# Substitutions in a minibinder against gamma-glutamylcyclotransferase

The target is gamma-glutamylcyclotransferase from Sordariomycetes.

Target sequence: MSRTPARLYFAYGSNLWLQQMANRCPSSFYVGRAVLSDHYWQINERGFANVIPRSGSNVHGLVYRVNADDEASLDRCEGTRSGAYSKTYKSVILHLALEGSRLPTLKIVEGGVDQTLREAERWLGPNDPHEHQAYIQHNVLVYLSETYTRWGDPKQEYVDRMNHGIQDAIALRVPPTFTSTR

Starting binder sequence: DFFEKLLKEAIEILKSDDTSKDSAEKLEKAIEKFFRILEFLEAENDPKNKKDYEKFENLFDQLQKKYVKVARKQ

Backbone model:
């Protein structure tokens, strides 16, 4: 029987907000920041974040490890049965998080996102063998819409959640340009 | 060996009824160690390690579920 691959999930929308992610996926575990190559970020006609193929464009986000119950919760939140988003599996460039910040999402939320990362940075010894190395991670779950790909305006409630997510992503050292258009 | 020690420690933590702050901290440390082991085993991608991978993955899931319960009682 072959080895089961890890359940990794790339978030680029409101699930960048770790509190929301902890609520939706209580057993989720933060893995690192990542880049989805050859896609660009949009707000689609449904008013939510989406990514669509575009050579040369990159989307920044976060990778979490999730279990089966968490993935079922994500499927419900993303409306996969109604066709709002589809599940796809893609490769990302993964920047593995510092050892002190690779934690259950709930623990990061409890400690504060910025505080947790700053503490991880302070506790790294000069001889720490676990450095920030980027590598290609395959088979990463990405929810995206191939149907609703026109540009639209976000709902205010979504803007608020997305702003929280942006703040958390920046605290985890995601470059602040991940919402860049064009 | 090292893997057996880690598996035994996790099982003892999972069997405990302790919901204190100390229990939450033990769960955090165990979860981080198990994540590192899972990363190592995934990177090797060796069929001979399949049983070890399944043991660590199963306990990792249980540790996280218990962590949620214990953390909520704080």
């Amino acid at each position: 029987m072959s080895r089961t691959p890890a359940r990794l999930y790339f978030a680029y929308g409101s699930n960048l907000w770790l509190q929301q992610m902890a609520n939706r996926c209580p057993s989720s575990f933060y893995v690192g920041r990542a880049v989805l190559s050859d896609h660009y970020w949009q707000i689609n006609e449904r008013g939510f974040a989406n990514v669509i193929p575009r050579s040369g464009s990159n989307v920044h986000g976060l990778v979490y490890r999730v279990n089966a119950d968490d993935e079922a919760s994500l499927d419900r939140c993303e409306g996969t049965r109604s066709g709002a988003y589809s599940k796809t599996y893609k490769s990302v460039i993964l920047h593995l998080a510092l050892e002190g910040s690779r934690l259950p999402t709930l623990k990061i939320v409890e400690g504060g996102v910025d505080q947790t990362l700053r503490e991880a940075e302070r506790w790294l010894g000069p001889n720490d063998p676990h450095e920030h190395q980027a590598y290609i991670q395959h088979n990463v779950l990405v929810y995206l819409s191939e149907t609703y790909t026109r540009w639209g305006d976000p709902k205010q409630e979504y803007v608020d959640r997305m702003n929280h997510g942006i703040q958390d992503a920046i605290a985890l050292r995601v470059p602040p340009t991940f919402t860049s258009t064009r | 060996d090292f893997f057996e020690k880690l598996l035994k420690e996790a099982i003892e933590i999972l069997k405990s009824d302790d919901t204190s702050k100390d229990s939450a901290e033990k769960l955090e440390k165990a979860i981080e160690k198990f994540f590192r082991i899972l990363e190592f085993l995934e990177a090797e991608n060796d069929p001979k390690n399949k049983k070890d991978y399944e043991k660590f993955e199963n306990l990792f899931d249980q540790l996280q579920k218990k962590y949620v319960k214990v953390a909520r009682k704080q």

All structures and binding outcomes described here are computed predictions rather than measurements.

## The binding face of helices 2 and 3

Step 1 introduces E32D, F35T, L41I and K65S, which together are predicted to destabilize the complex severely. In the starting binder, Phe35 rests against target Phe29, Val31 and Arg102, Lys65 forms a salt bridge with target Asp69, and Glu32 lies near the like charge of target Glu99. Binder Leu41 makes no lasting contact. The variant cannot be placed reliably. Losing an aromatic ring and a charge pair while keeping an acid at position 32 is a plausible cause, but the effects cannot be separated. The starting design remains the parent sequence, the best so far and the basis for the next step.

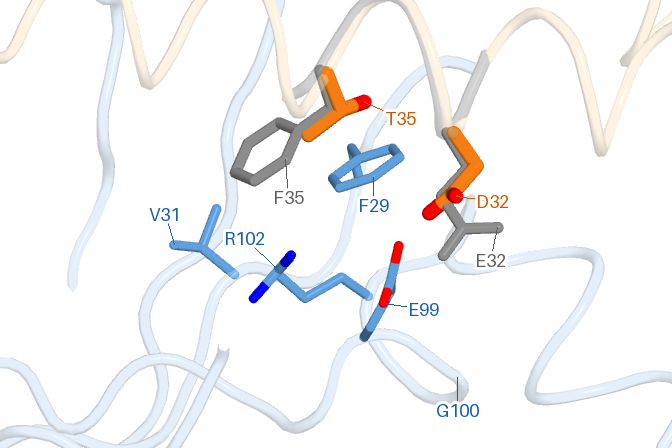
F35T and E32D superimposed on the parent pose near target Phe29, Val31, Glu99 and Arg102, with old side chains in gray, new ones in orange and target residues in blue. Throughout, dashed lines are the polar contacts of just the one model drawn; a bond that most other predictions lack is treated as absent in the text.

Once E28D, L41V, Y53K and Y67R are made in step 2, the binder is expected to grip the target far more loosely than the parent sequence does. Beforehand, binder Glu28 pairs with target Lys107, Tyr53 hydrogen-bonds to target Arg65, and Tyr67 lies against target Pro104. No dependable arrangement emerges for the variant. Aspartate may be too short for the salt bridge, and both tyrosines give way to positive charges near basic parts of the target. The set is discarded.

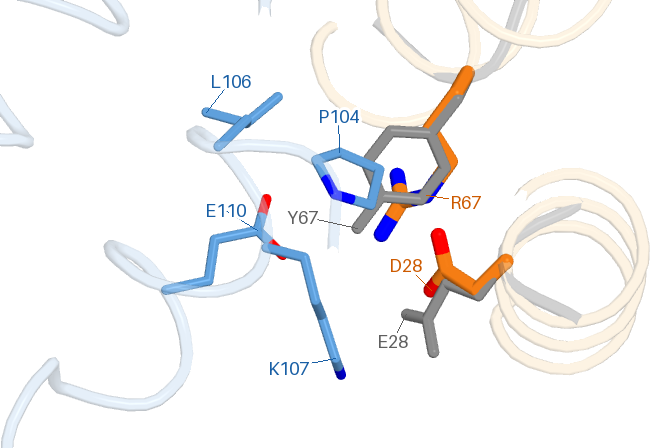
Y67R and E28D overlaid on the parent pose, with target Pro104, Leu106, Lys107 and Glu110.

Step 3 examines the F60M and V68E variant, and the result is a large loss of predicted binding. On helix 3 of the parent sequence, Phe60 contacts target Phe29 and Arg65, and Val68 contacts target Pro26. The new binding mode is uncertain, but removing a flat ring and putting a carboxylate at a nonpolar contact could each be costly. Neither substitution is retained.

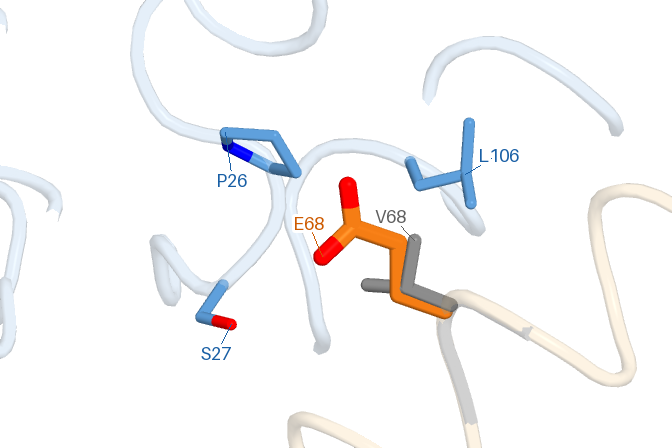
V68E placed on the parent pose beside target Pro26, Ser27 and Leu106.

## Around target Phe29 and the Glu99 to Pro104 loop

In step 4, E32I is predicted to stabilize the complex. Binder Glu32, on helix 2, sits close to target Glu99, whereas isoleucine is uncharged and packs against target Leu103 and Pro104. Relief of repulsion and added nonpolar contact probably both contribute. Nearby, binder Arg36 gains hydrogen bonds to the target backbone at Glu99 and Arg102, and binder Glu39 shifts from target Leu96 to Arg102. Binder Ile31 and Phe35 lose contact with target Pro104 and Val31, respectively. E32I enters the parent sequence.

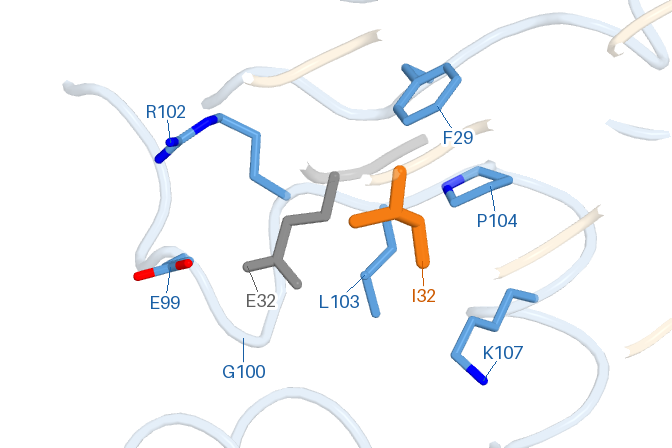
E32I with target Phe29, Glu99, Arg102, Leu103 and Pro104.

With F35V and Q64M in step 5, the binder is modelled to grip the target far more tightly. Binder Val35 keeps the contacts that phenylalanine makes in this parent with target Phe29 and Arg65, but not the one with Arg102. Binder Met64 gives up the glutamine's hydrogen bond to the backbone of target Ser27, still lies against that residue, and also reaches target Pro104. A flexible nonpolar chain may suit this surface better than an amide, although neither substitution is tested alone.

Elsewhere, binder Glu42, Phe60 and Asp61 gain contacts with target Ala6, Arg65 and Asn67, respectively, while binder Ile32, Glu39 and Leu41 lose contacts with target Pro104, Arg102 and Arg3. Both substitutions are carried forward.

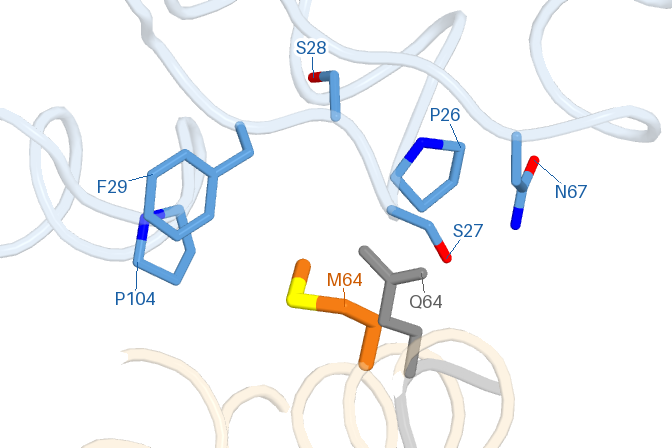
Q64M with target Pro26, Ser27, Phe29 and Pro104.

Step 6 tests F60M alone, and the computed result is a loss relative to the parent sequence. The ring of binder Phe60 lies against target Arg65, whereas methionine only grazes target Phe29. Binder Val35 also loses contact with target Arg65, and a new contact between binder Tyr67 and target Leu106 evidently does not compensate. Aromatic faces pack well against arginine, which may explain the preference. Phe60 stays.

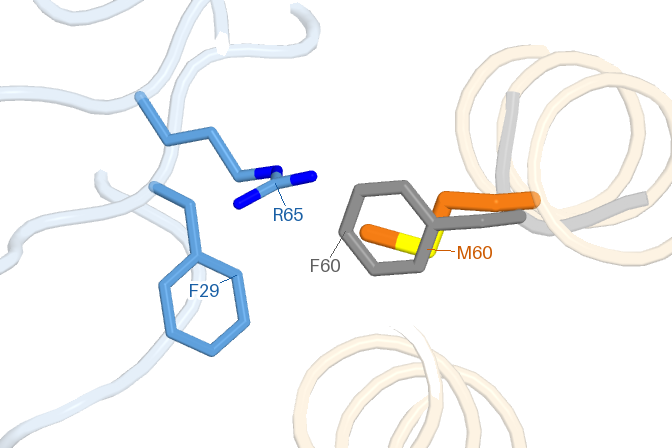
F60M beside target Phe29 and Arg65.

## The flanks of the binding face and target Arg65

Step 7 combines I31V, I32V, E42P and V68L, and the modelled complex is strongly destabilized. In the parent sequence, Ile31, Ile32 and Val68 touch target Phe29, Leu103 and Pro26, respectively, while Glu42 contacts target Ala6 and pairs with target Arg65. The variant's contacts cannot be assigned with confidence. The valines shorten side chains used in packing, and proline removes a charge and may distort helix 2 because it lacks a backbone amide hydrogen. None is kept.

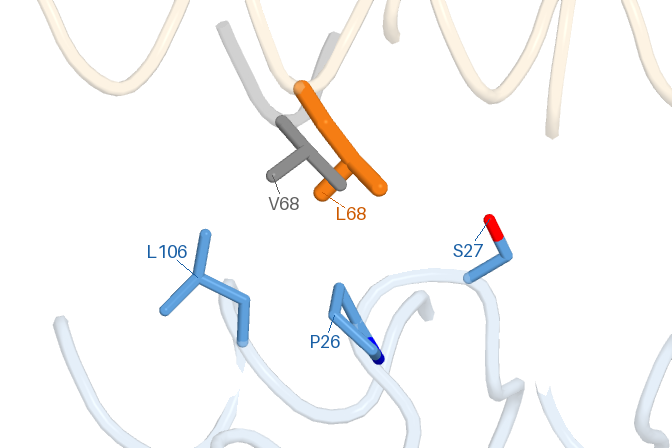
V68L near target Pro26, Ser27 and Leu106.

After D22A in step 8, the binder is expected to hold the target about as tightly as before. Neither aspartate nor alanine at this helix 2 position makes a persistent target contact. Binder Phe60 picks up a contact with target Phe29 without evident benefit, and the parent sequence keeps Asp22.

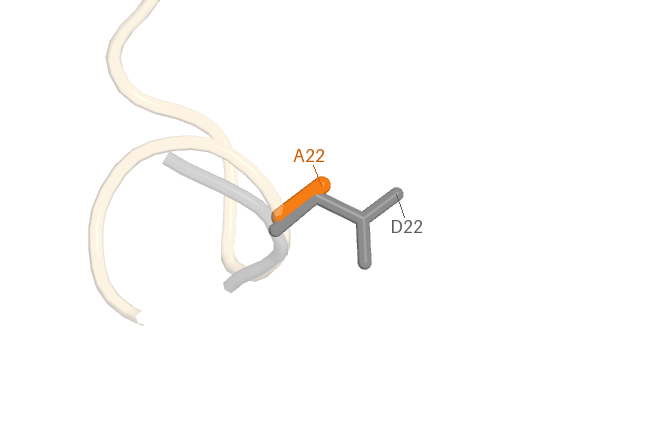
D22A, with no target residue close enough to be drawn.

For the E28A, L38Q, E39L and Y53V variant of step 9, the prediction is a large loss in binding. In the parent sequence, Glu28 and Glu39 form salt bridges with target Lys107 and Arg102, Leu38 brushes target Arg65, and Tyr53 rests on target Thr4. The variant settles into no well-defined orientation. Removing acids that face basic target residues may contribute, as may the smaller side chain at position 53. The parent sequence is unchanged.

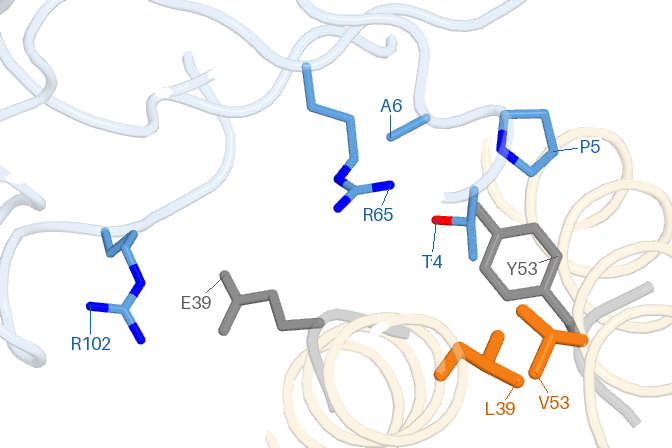
E39L and Y53V superimposed on the parent pose, with target Thr4, Pro5, Ala6, Arg65 and Arg102.

In step 10, F60V is computed to destabilize the complex. The contact between binder Phe60 and target Arg65 disappears, and valine forms no lasting contact in its place. Taken with the methionine result, this suggests that hydrophobicity alone is insufficient here and that the reach and flat shape of the ring matter. Phe60 is retained.

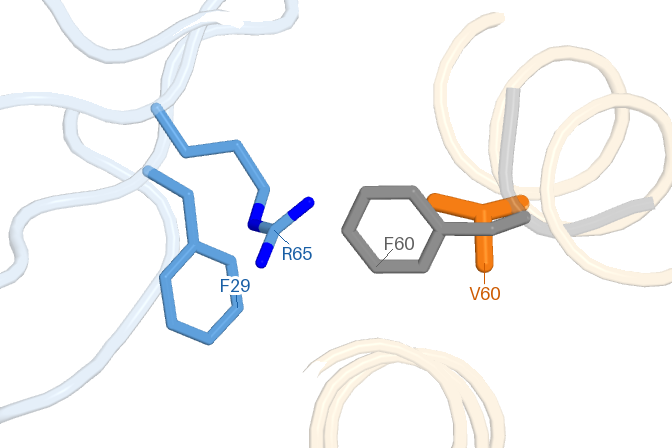
F60V with target Phe29 and Arg65.

Once step 11 introduces L38Y, L41I, D61N and V68A, the predicted grip is far looser. In the parent sequence, Leu38 lightly touches target Arg65, Leu41 has no regular partner, Asp61 hydrogen-bonds to target Asn67, and Val68 meets target Pro26. Without a reliable model of the variant complex, crowding by tyrosine, the lost charge at position 61 and reduced packing by alanine are only possible explanations. The set is dropped.

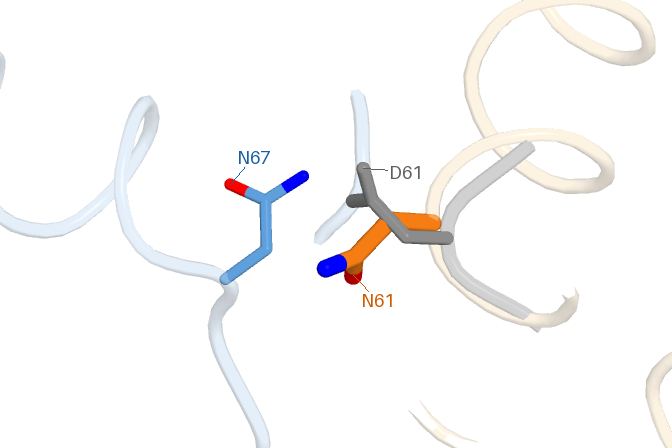
D61N overlaid on the parent pose next to target Asn67.

## The central patch and the target's N-terminal segment

Step 12 examines I32Q, V35F, E57D and N58D together, and the result is a predicted gain over the parent sequence. Binder Gln32 preserves the isoleucine's contact with target Leu103 and adds hydrogen bonds to the target backbone at Glu99 and Arg102. The restored binder Phe35 touches target Phe29 and Arg65, as valine does, and extends to target Val31, Leu96 and Arg102.

On helix 3, binder Glu57 and Asn58 have no steady partners, whereas both aspartates form salt bridges with target Arg3. Binder Asp57 also pairs with target Arg65, lies against target Pro5 and hydrogen-bonds to the backbone of target Ala6. Binder Glu39 and Glu42 lose their salt bridges, but Glu42 and Tyr53 gain hydrogen bonds to target Gln137 and Arg65, respectively. Short acids appear well matched to this basic region, although no single substitution can be credited. All four enter the parent sequence.

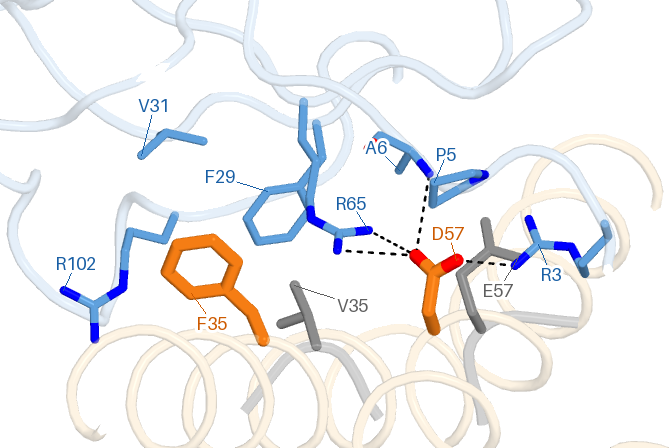
V35F and E57D with target Arg3, Pro5, Ala6, Phe29, Val31, Arg65 and Arg102.

Step 13 applies D22A to the new parent sequence and leaves the predicted stability of the complex essentially unchanged. Binder position 22 again has no consistent target contact with either side chain, and the substitution is not adopted.

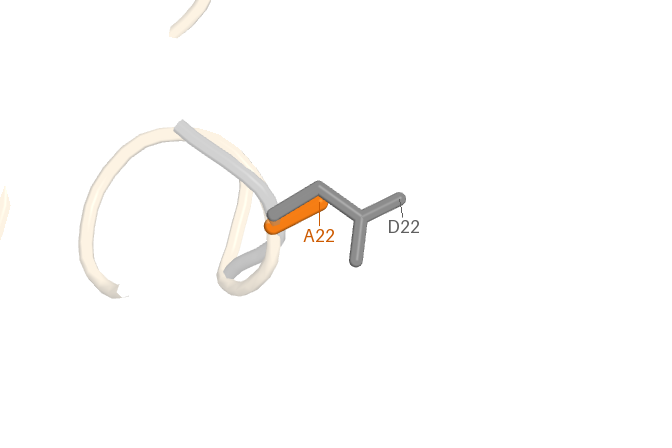
D22A on the binder, with no target residue near enough to appear.

With E28K, I31V, F35L and E42R in step 14, the binder is expected to hold the target much more loosely. In the parent sequence, Glu28 contacts target Leu103 and pairs with target Lys107, Ile31 and Phe35 both meet target Phe29, and Glu42 hydrogen-bonds to target Gln137. The variant has no trustworthy placement. The charge reversals may be repelled by the basic target surface, and the smaller nonpolar residues may fit the central patch less well. These substitutions are discarded.

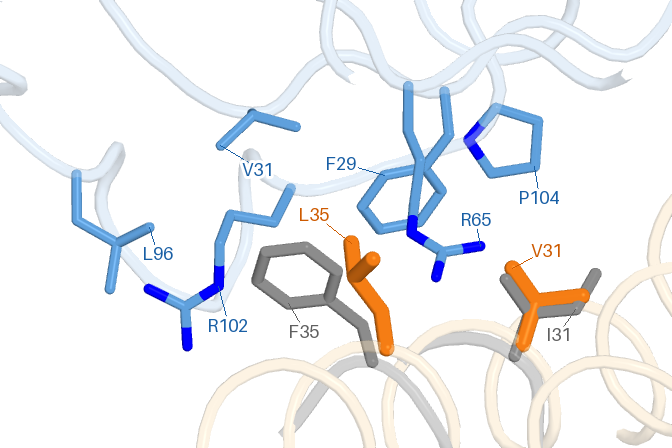
F35L and I31V laid over the parent pose, with target Phe29, Val31, Arg65, Leu96 and Arg102.

Step 15 tests I31N, and predicted binding falls below that of the parent sequence. Binder Ile31 packs against the ring of target Phe29, which asparagine scarcely reaches. Binder Met64 also loses contact with that ring, and binder Arg36 loses its salt bridge with target Glu99. A small polar amide seems a poor partner for this aromatic surface, and Ile31 stays.

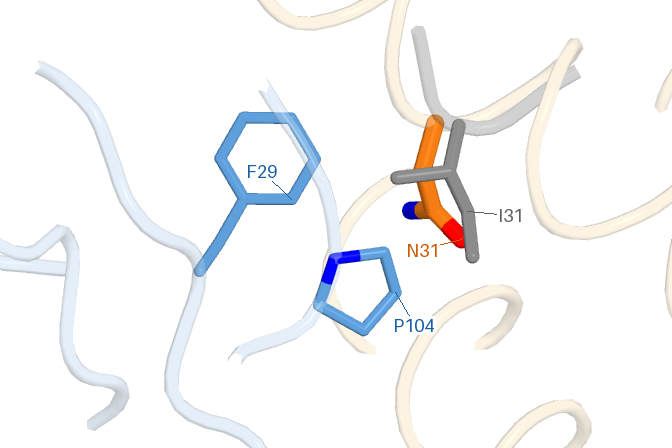
I31N beside target Phe29 and Pro104.

## Along helix 3

In step 16, A71M leaves the modelled complex about as stable as before. Binder Ala71 only skims target Leu106, while methionine extends to target Glu110, and binder Ile31 gains contact with target Pro104. The added contacts do not explain the neutral outcome. The parent sequence keeps Ala71.

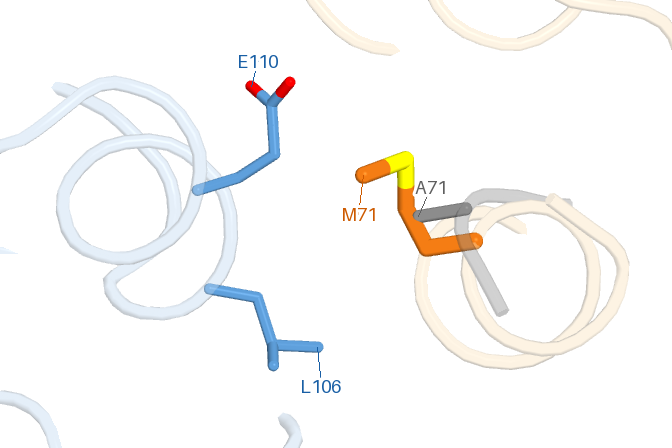
A71M with target Leu106 and Glu110.

Once E54V is made in step 17, the binder is predicted to grip about as tightly as the parent sequence does. Neither glutamate nor valine at binder position 54 engages the target consistently, which probably accounts for the lack of effect. Glu54 is retained.

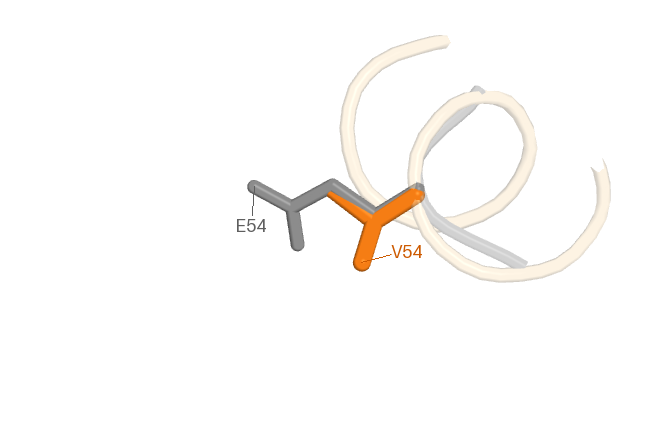
E54V, with no target residue within drawing range.

## The complete interface

The best design overall comes from step 12. It differs from the start by E32Q, E57D, N58D and Q64M, is predicted to bind far better, and has a confidently modelled interface.

Final binder sequence: DFFEKLLKEAIEILKSDDTSKDSAEKLEKAIQKFFRILEFLEAENDPKNKKDYEKFDDLFDQLMKKYVKVARKQ

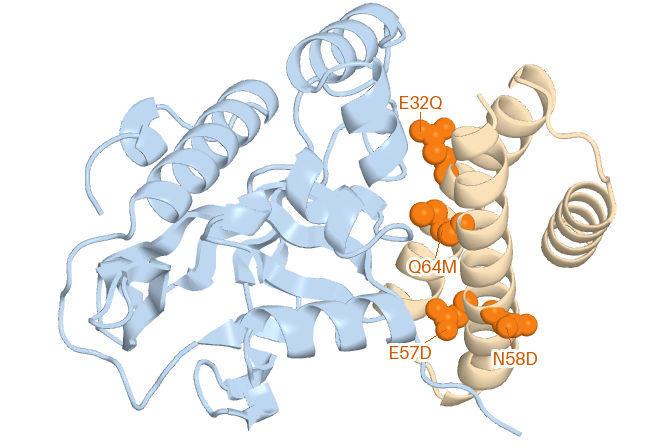
The whole final complex, with the target in pale blue, the binder in pale orange and side chains that differ from the start as orange spheres.

The predictions favor a nonpolar center in which binder Ile31, Phe35, Phe60 and Met64 surround target Phe29, with binder Tyr67 and Val68 covering target Pro104 and Pro26. Single substitutions support isoleucine over asparagine at position 31, and phenylalanine over methionine or valine at position 60, against target Arg65. Position 35 is less settled, since both valine and phenylalanine occur in improved designs. At position 32, the favored residues are uncharged and reach target Leu103, as isoleucine and glutamine both do.

Around this center, the predictions favor complementary charges: binder Glu28 opposite target Lys107, binder Arg36 opposite target Glu99, and binder Asp57, Asp58 and Asp61 around target Arg3, with Asp57 also engaging target Arg65. They disfavor an acid at position 32, a small polar residue at 31 and loss of the ring at 60. Proline in helix 2, removal or reversal of interface acids, and charges at positions 67 or 68 also look unfavorable, though these appear only in combined substitutions. The changes tried at peripheral positions 22, 54 and 71 bring no predicted benefit.